# Mutating an antibody Fv against Ferrimonas SufE

The starting design was an antibody Fv modelled against Ferrimonas SufE, a protein associated with Fe-S metabolism.

Target: MIPSEAAFRENPVGPTLTREQLDAELKAQGHWQGRYRLLMKLGSRMPALAPQWHKADAEVAGCESATWLYHQELEGRHYFLADSEARIVRGLLVLVLAACNGRSSAELAQVGLDEWFRELGLADHLSPSRASGLNAVVRQILALADQI

Starting design: VH: DVQLQESGPSLVKPSQTLSLTCSVTGDSVSSDDWSWIRKFPGNRLEYMGFVNDVGGPYYNPSLKSRISITRDTSKNQYYLDLNSVTTEDTATYYCANFFLEYWGQGTLVTVSA VL: DIVLTQSPATLSVTPGNSVSLSCRASQSVYIFLHWYQQKSHESPRLLIKYASTLASGIPSRFSGSGSGTDFTLSINSVETEDFGMYFCQQDEQLPLTFGGGTKLEIK

Here is the predicted structure of the unmutated complex.
């Protein structure tokens, strides 16, 4: 009981909203309010999950705001769909999915999300609960990819 | 100098579709996300949704499948369609940018038989 | 949905006095709480963004404070053009929500 294969394939995060583009756009922001504004705008580009997919077993434990994650492996590559009630978290999920979608298990092990987020300076302005929730999502992504 | 202006009918009959246009000047519809908000009699404000800078919409779940927000980049306009209206949809309708910094003047729409 | 509760509903004040308006959120919105003024027959006007940042062109007699669930808009030495409705608004979570408003009126 997961979203259709078409939903994973039609997700623009990764193929259209690429990690390289997002890195450049975020690094162009000079201060924290500009980064927050960009994160909220990025979150608006991530497709929402229909309410039927807001299932308890897809909910990521440790997130203060409700956050859902789905995974499918297609032709040896991993694809993720996510959603959250919180606008900043949606923007952070865009970064995570842009880095992770369409990657093999070996590539996912090399993604370096912690280092990338430190380079972007995002941790300096996230509340502890937001940072903890983001780490929970990252751990779940890596665990799902490793189960094959 | 972003300016927004709502246009459309001021009277709509129950069960019909309420259709409004927001004309944007001083910015491109493609460069931001654009919102619709309404204010009911009694000063209650309701966020209705937005269309993002690539045409993807968000809709308030309270409006479910009744709402559609679209845009036309060649006309620099975006639109609200609200289906199957009742008298409870009587309100002043505003367009605004994504961060609600710039608002239109508002247009009163009355739903009455 | 995050409910924003504003108090008082109506505040009567003599020009020159100072007032504070309260907004309480049903759950944390962190700093993502904004204040608007709306006068009769006008659209809302952004006063304060991110709890405490004065919006462009807004007089310095307006100030905001708070974070999390409890927020305050303060008006130092109220002027006659300040009378009208004041709304808080959160954009931490979709859908965006507004408070019920505080009417500031002449005493």
């Amino acid at each position: 009981m997961i979203p259709s294969e078409a939903a994973f394939r039609e997700n623009p995060v990764g193929p259209t909203l690429t990690r390289e583009q997002l890195d450049a756009e975020l690094k162009a922001q000079g201060h924290w309010q500009g980064r927050y504004r960009l994160l909220m705008k990025l979150g608006s580009r991530m497709p929402a999950l229909a309410p039927q997919w807001h299932k308890a077993d897809a909910e990521v434990a440790g997130c203060e705001s409700a956050t859902w994650l789905y995974h499918q492996e297609l032709e040896g590559r991993h694809y993720f769909l996510a959603d959250s009630e919180a606008r900043i978290v949606r923007g952070l999920l865009v970064l995570v999915l842009a880095a992770c979608n369409g990657r093999s298990s070996a590539e996912l092990a090399q993604v370096g999300l912690d280092e990338w987020f430190r380079e972007l300076g995002l941790a300096d302005h996230l509340s502890p609960s937001r940072a903890s929730g983001l780490n929970a999502v990252v751990r779940q992504i890596l665990a799902l990819a490793d189960q094959i | 100098d972003v300016q927004l202006q709502e246009s459309g009918p001021s009277l709509v009959k129950p069960s019909q579709t309420l259709s409004l246009t927001c004309s944007v000047t001083g910015d491109s519809v493609s460069s931001d996300d654009w919102s619709w908000i309404r204010k009911f009699p009694g000063n209650r404000l309701e966020y209705m949704g937005f269309v993002n800078d690539v045409g993807g919409p968000y809709y308030n779940p309270s409006l479910k499948s009744r709402i559609s927000i679209t845009r036309d980049t060649s006309k620099n306009q975006y639109y609200l369609d609200l289906n199957s209206v009742t008298t409870e949809d009587t309100a002043t309708y505003y367009c605004a940018n994504f961060f609600l910094e710039y608002w239109g003047q508002g247009t009163l729409v009355t739903v009455s038989a | 949905d995050i409910v924003l509760t504003q108090s008082p509903a109506t505040l009567s004040v003599t020009p020159g006095n100072s007032v504070s308006l309260s907004c309480r959120a049903s759950q944390s919105v962190y700093i993502f709480l904004h204040w608007y003024q709306q006068k009769s027959h006008e659209s809302p006007r952004l006063l304060i963004k991110y709890a405490s940042t004065l919006a462009s062109g807004i007089p310095s007699r307006f100030s905001g404070s708070g974070s999390g669930t409890d927020f305050t808009l303060s008006i130092n030495s109220v002027e006659t053009e300040d009378f009208g409705m004041y709304f808080c608004q959160q954009d931490e979570q979709l859908p965006l929500t507004f408070g019920g408003g505080t009417k500031l009126e002449i005493k």

Every structure and binding effect described here is a computational prediction, not a measurement. Numbering is sequential along each chain. Binder residues are labelled heavy or light; unlabelled contacts belong to the target.

The heavy chain lay along a basic helix, with heavy D32, D53 and E101 forming salt bridges to K41, R45 and R37, and heavy F98 and F99 covering M40. The light chain spanned W32 to R130, with CDR-L3 gathered around R87.

## 1. Light L96F

Light L96, in CDR-L3, rested against R87. Benchmarked against the starting design, L96F ranked far lower for predicted binding. No reliable pose emerged, perhaps because a rigid ring could not fit where leucine had.

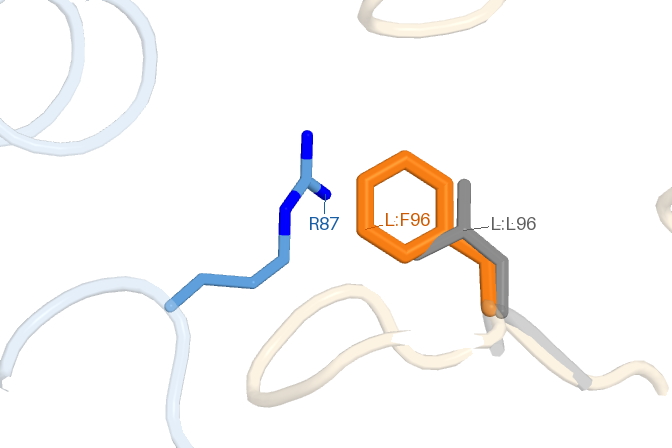
Light L96F near target R87, laid onto the earlier pose, with the old side chain gray, the new one orange and target residues blue. The close-ups each come from a single predicted structure, whose polar contacts are dashed; a bond that most other predictions lack is treated as absent in the text.

## 2. Heavy F50L

Heavy F50, in CDR-H2, packed against S44. Predicted affinity after F50L was about unchanged, and it was not kept. Leucine only grazed R87. Light T53 lost its hydrogen bond to Q33 while light Y50 gained one to R37, so these and other shifts may have cancelled.

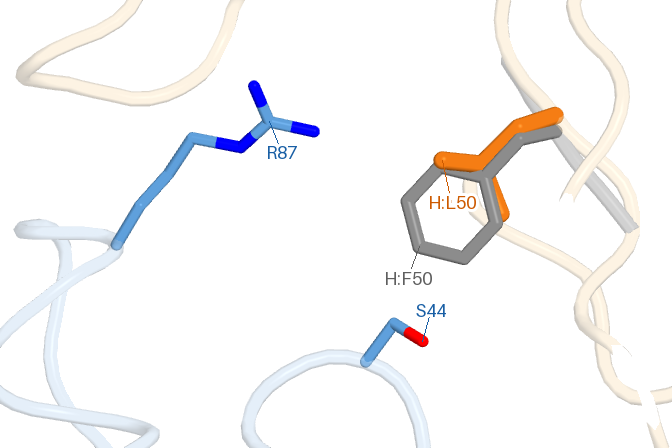
Heavy F50L with target S44 and R87.

## 3. Heavy F99N

Heavy F99, in CDR-H3, covered R37, M40 and K41. Modelling F99N suggested better binding, and it became the working design. Asparagine merely brushed R37, which now packed against heavy F98 and swapped its salt bridge from heavy E101 to heavy D32. Removing the ring may have let the arginine settle more favorably.

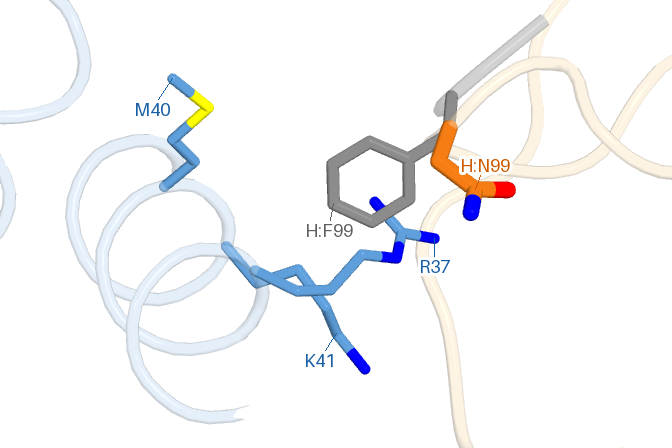
Heavy F99N with target R37, M40 and K41.

## 4. Light E92D

Light E92, in CDR-L3, made a backbone hydrogen bond with R87 and a salt bridge with R130. Following E92D, the complex was predicted to be far less stable, with no dependable pose. Aspartate keeps the charge but is one carbon shorter, so reach probably mattered.

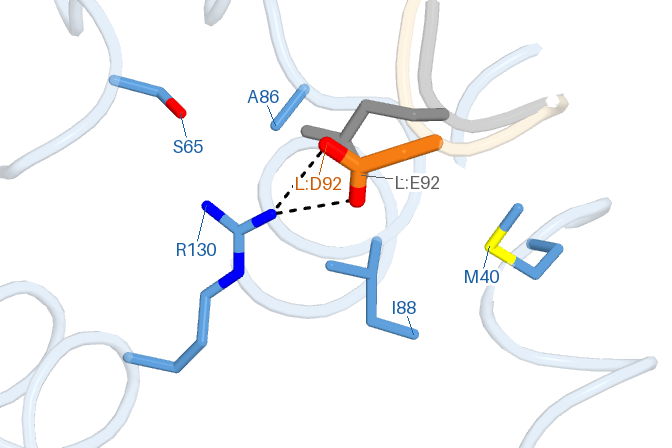
Light E92D with target M40, S65, A86, I88 and R130.

## 5. Light Y50M

Light Y50, in CDR-L2, lay against Q33. Against the working design, Y50M was predicted to make a far poorer binder. Methionine still touched Q33, but heavy D32 and F98 lost their contacts with R37. The ring may have helped position that arginine.

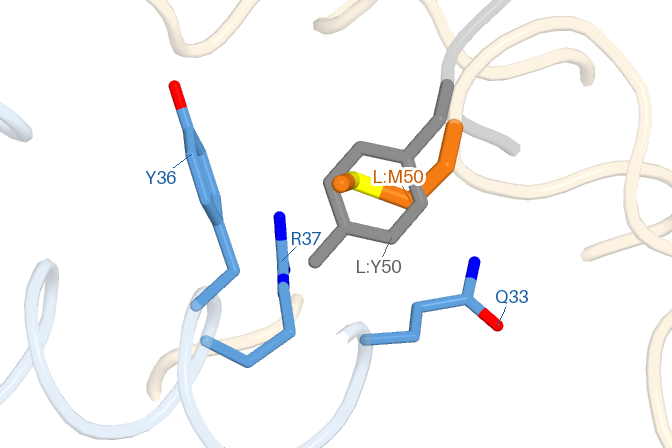
Light Y50M with target Q33, Y36 and R37.

## 6. Light E92Q

This candidate returned to light E92, the partner of R87 and R130. E92Q ranked far below the working design for predicted binding and gave no trustworthy pose. Glutamine has the length without the charge, so together with E92D this suggested that the R130 salt bridge needed both.

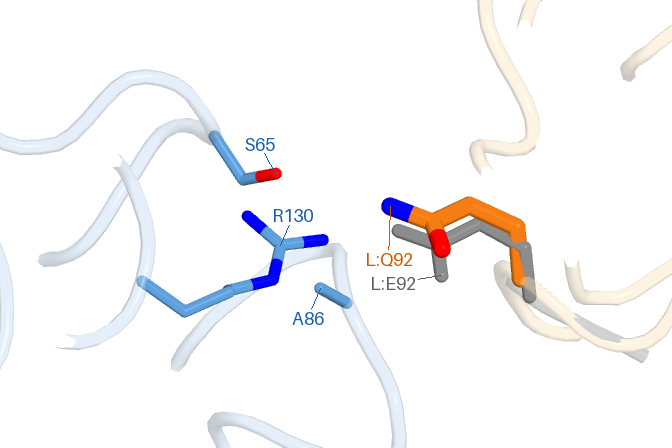
Light E92Q, laid onto the earlier pose, with target S65, A86 and R130.

## 7. Light D91G

Light D91, in CDR-L3, held R87 through a backbone hydrogen bond and a salt bridge. Computed affinity improved after D91G, which joined F99N in the working design. Glycine kept the backbone bond, and light Y50 gained packing against W32. The salt bridge may not have repaid the cost of burying a carboxylate, or glycine may have relaxed the loop.

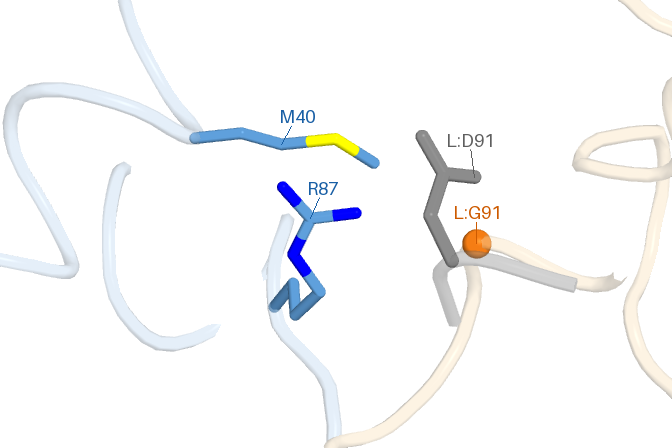
Light D91G with target M40 and R87.

## 8. Light Q93Y

Light Q93, in CDR-L3, packed against E85. Modelling Q93Y pointed to poorer binding. Tyrosine added contact with A86 and a hydrogen bond to R130, but light Y30 lost its bonds to E64 and R130. The bulkier residue apparently made its gains at CDR-L1's expense.

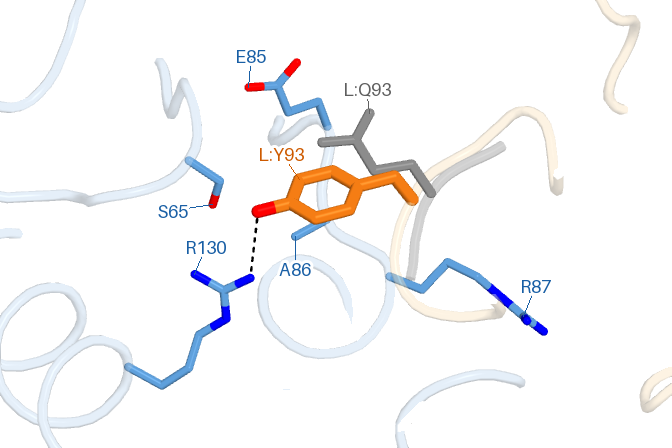
Light Q93Y with target S65, E85, A86, R87 and R130.

## 9. Heavy V54G and light G91E/E92Y

Heavy V54, in CDR-H2, leaned on R45; light G91 and E92 bonded to R87 through their backbones, and light E92 also paired with R130. Following the three mutations, the modelled complex was less stable.

Heavy G54 hardly reached R45, and light E91 traded the R87 bond for contact with M40. Light Y92 kept its backbone bond, bonded to S65 and packed against A86 and I88, but the R130 salt bridge was gone. No single mutation could be blamed.

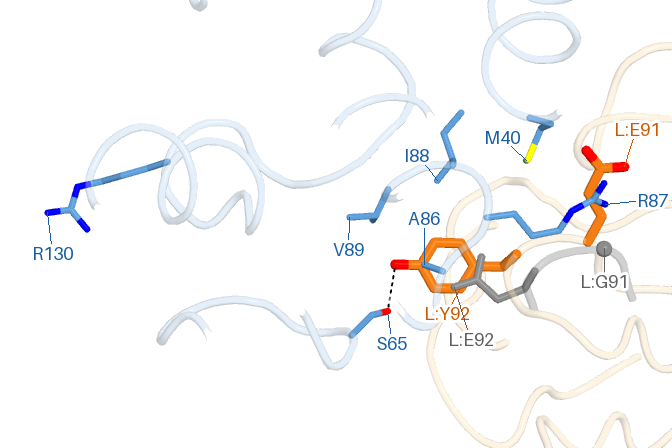
Light G91E/E92Y with target M40, S65, A86, R87, I88, V89 and R130.

## 10. Heavy V54N

Here heavy V54, packed against R45, was changed alone. V54N was predicted to leave a poorer binder than the working design. Asparagine made no lasting target contact, suggesting that valine's nonpolar surface better suited the arginine's aliphatic stem.

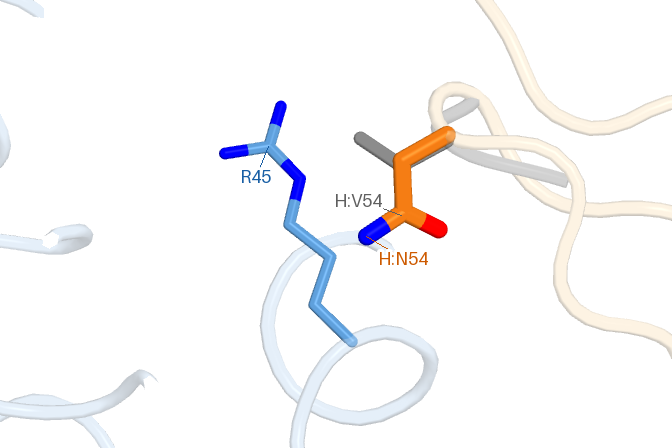
Heavy V54N with target R45.

## 11. Heavy S31A

Heavy S31, in CDR-H1, hydrogen-bonded to K41 through its backbone. S31A ranked about level with the working design for predicted binding and was not adopted. Alanine kept that bond, so the hydroxyl seemed dispensable.

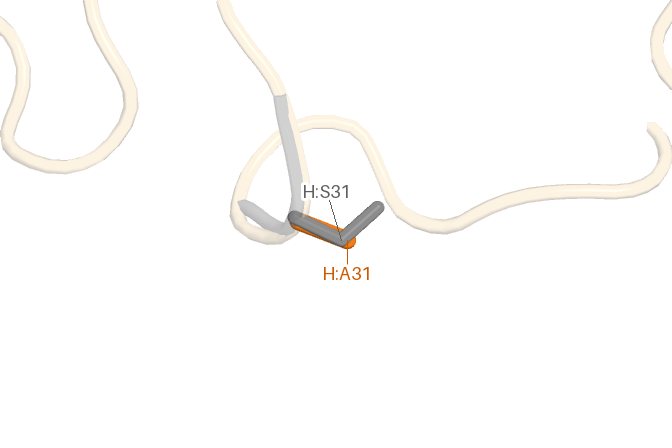
Heavy S31A, with no target residue close enough to be drawn.

## 12. Heavy E101Q

Heavy E101, in CDR-H3, by now only skimmed R37. Predicted affinity fell after E101Q. Glutamine had no persistent target contact, and light Y50 came off W32. Even without a salt bridge, a negative charge near this basic helix may have helped.

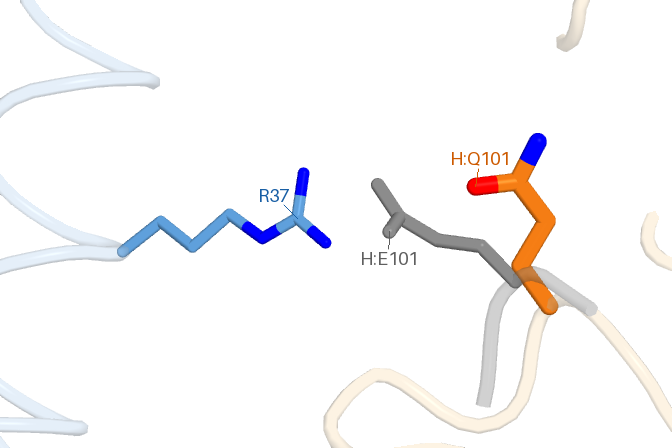
Heavy E101Q with target R37.

## 13. Heavy N99F

Heavy N99, in marginal contact with R37, was reverted to phenylalanine. Modelling N99F suggested poorer binding. The ring again covered R37, M40 and K41, and light L94 gained a backbone bond with E85. However, the bonds from heavy S31 to K41, heavy D32 to R37 and light Y30 to R130 disappeared, and probably outweighed those gains.

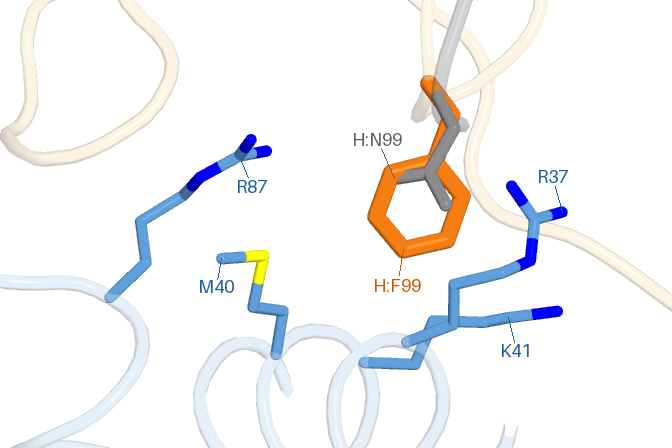
Heavy N99F with target R37, M40, K41 and R87.

## 14. Heavy N99F and light I31P/L94I

Heavy N99 brushed R37, light I31 in CDR-L1 touched W32, and light L94 in CDR-L3 touched R87. Following these mutations, the complex was predicted to be more stable, and all three entered the working design.

Heavy F99 regained its packing. Light P31 reached L126 as well as W32, light I94 packed against E85 and R87 with a backbone bond to E85, and light Q27 bonded to R130. Since N99F alone had ranked lower, the light mutations evidently made the difference, perhaps by seating their loops better. Their individual shares were unknown.

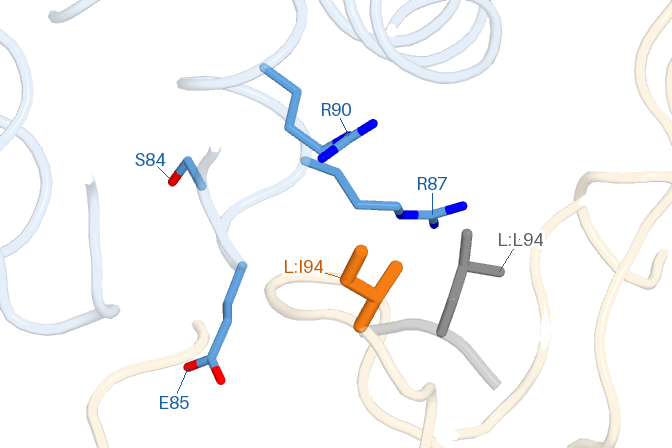
Light L94I with target S84, E85, R87 and R90.

## 15. Heavy N52S

Heavy N52, in CDR-H2, hydrogen-bonded to the backbone of S44. Against the working design, N52S was predicted to give a poorer binder. Serine scarcely touched S44 and was probably too short to make the bond. Light Q27 and S28 also lost their bonds to R130, hinting at a wider shift.

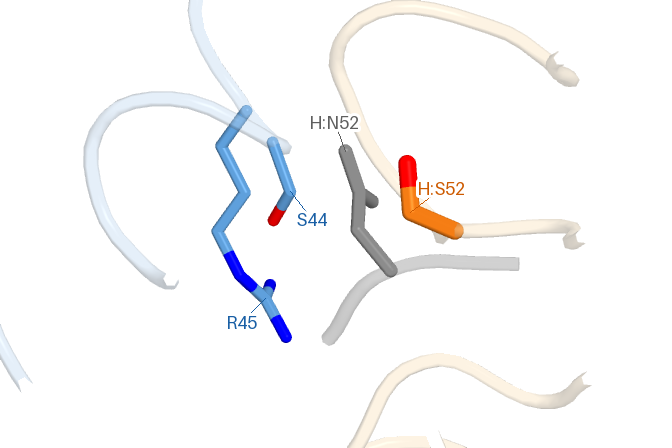
Heavy N52S with target S44 and R45.

## 16. Light Q93R

Light Q93 now hydrogen-bonded to S65 while packing against E85. Q93R ranked below the working design for predicted binding. Arginine gained a salt bridge with E85 but lost the S65 bond, and CDR-L1 lost bonds to E64 and R130. As with tyrosine, a larger residue seemed to unsettle the neighboring loop.

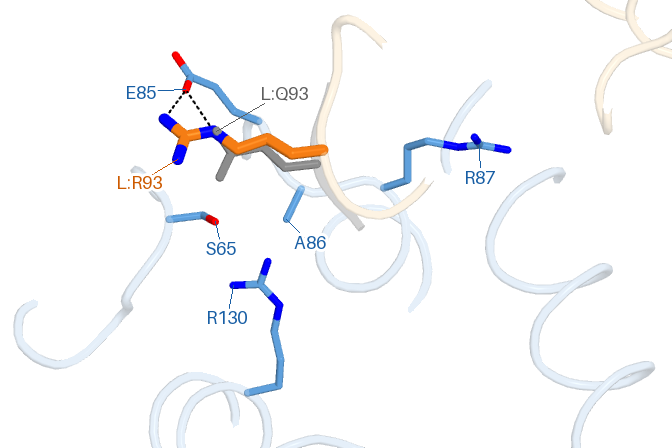
Light Q93R with target S65, E85, A86, R87 and R130.

## 17. Light G91P

Light G91 contributed a backbone hydrogen bond to R87. Computed affinity dropped after G91P. That bond survived and light E92 gained packing against M40 and A86, but CDR-L1 again lost bonds to E64 and R130. Proline may have constrained CDR-L3 in a way that shifted the light chain.

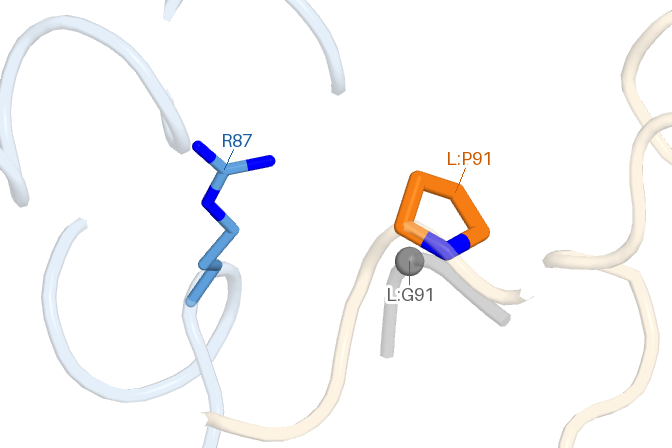
Light G91P with target R87.

## The final design

Candidate 14 was the best overall, ranking far above the start for predicted binding, with a confidently modelled interface. It carried light I31P/D91G/L94I, and its heavy chain had returned to the starting sequence.

Final design: VH: DVQLQESGPSLVKPSQTLSLTCSVTGDSVSSDDWSWIRKFPGNRLEYMGFVNDVGGPYYNPSLKSRISITRDTSKNQYYLDLNSVTTEDTATYYCANFFLEYWGQGTLVTVSA VL: DIVLTQSPATLSVTPGNSVSLSCRASQSVYPFLHWYQQKSHESPRLLIKYASTLASGIPSRFSGSGSGTDFTLSINSVETEDFGMYFCQQGEQIPLTFGGGTKLEIK

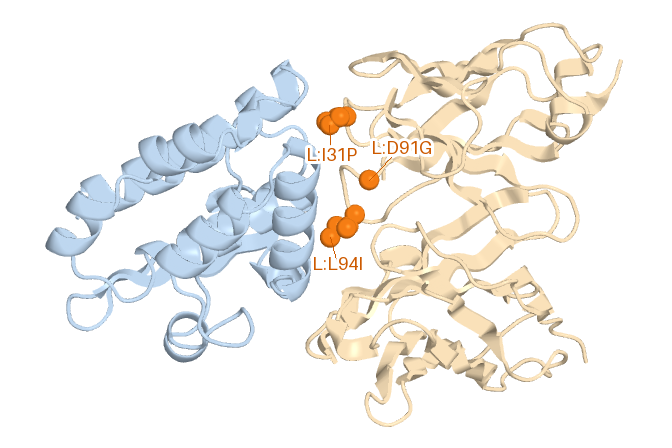
The final complex, with the target pale blue, the binder pale orange and side chains that differ from the start as orange spheres.

## What this target wants

Around R87 and R130, the predictions favored glutamate at light 92 for reach and charge, glycine at light 91, and leucine over phenylalanine at light 96. They favored glutamine at light 93, where larger residues cost CDR-L1 its bonds to E64 and R130. Light P31 and I94 were favored as a pair, against W32/L126 and E85/R87 respectively.

Along the basic helix, the preferred design kept acids at heavy 32, 53 and 101, although only the last was tested. The predictions also favored tyrosine at light 50 near Q33 and R37, asparagine at heavy 52 for the S44 backbone, and valine over asparagine at heavy 54. Heavy 31 and 50 tolerated the substitutions tried, while heavy 99 depended on context.

Above all, the predictions argued against shortening or neutralizing light E92, enlarging light L96 to an aromatic, or replacing the ring of light Y50 with methionine.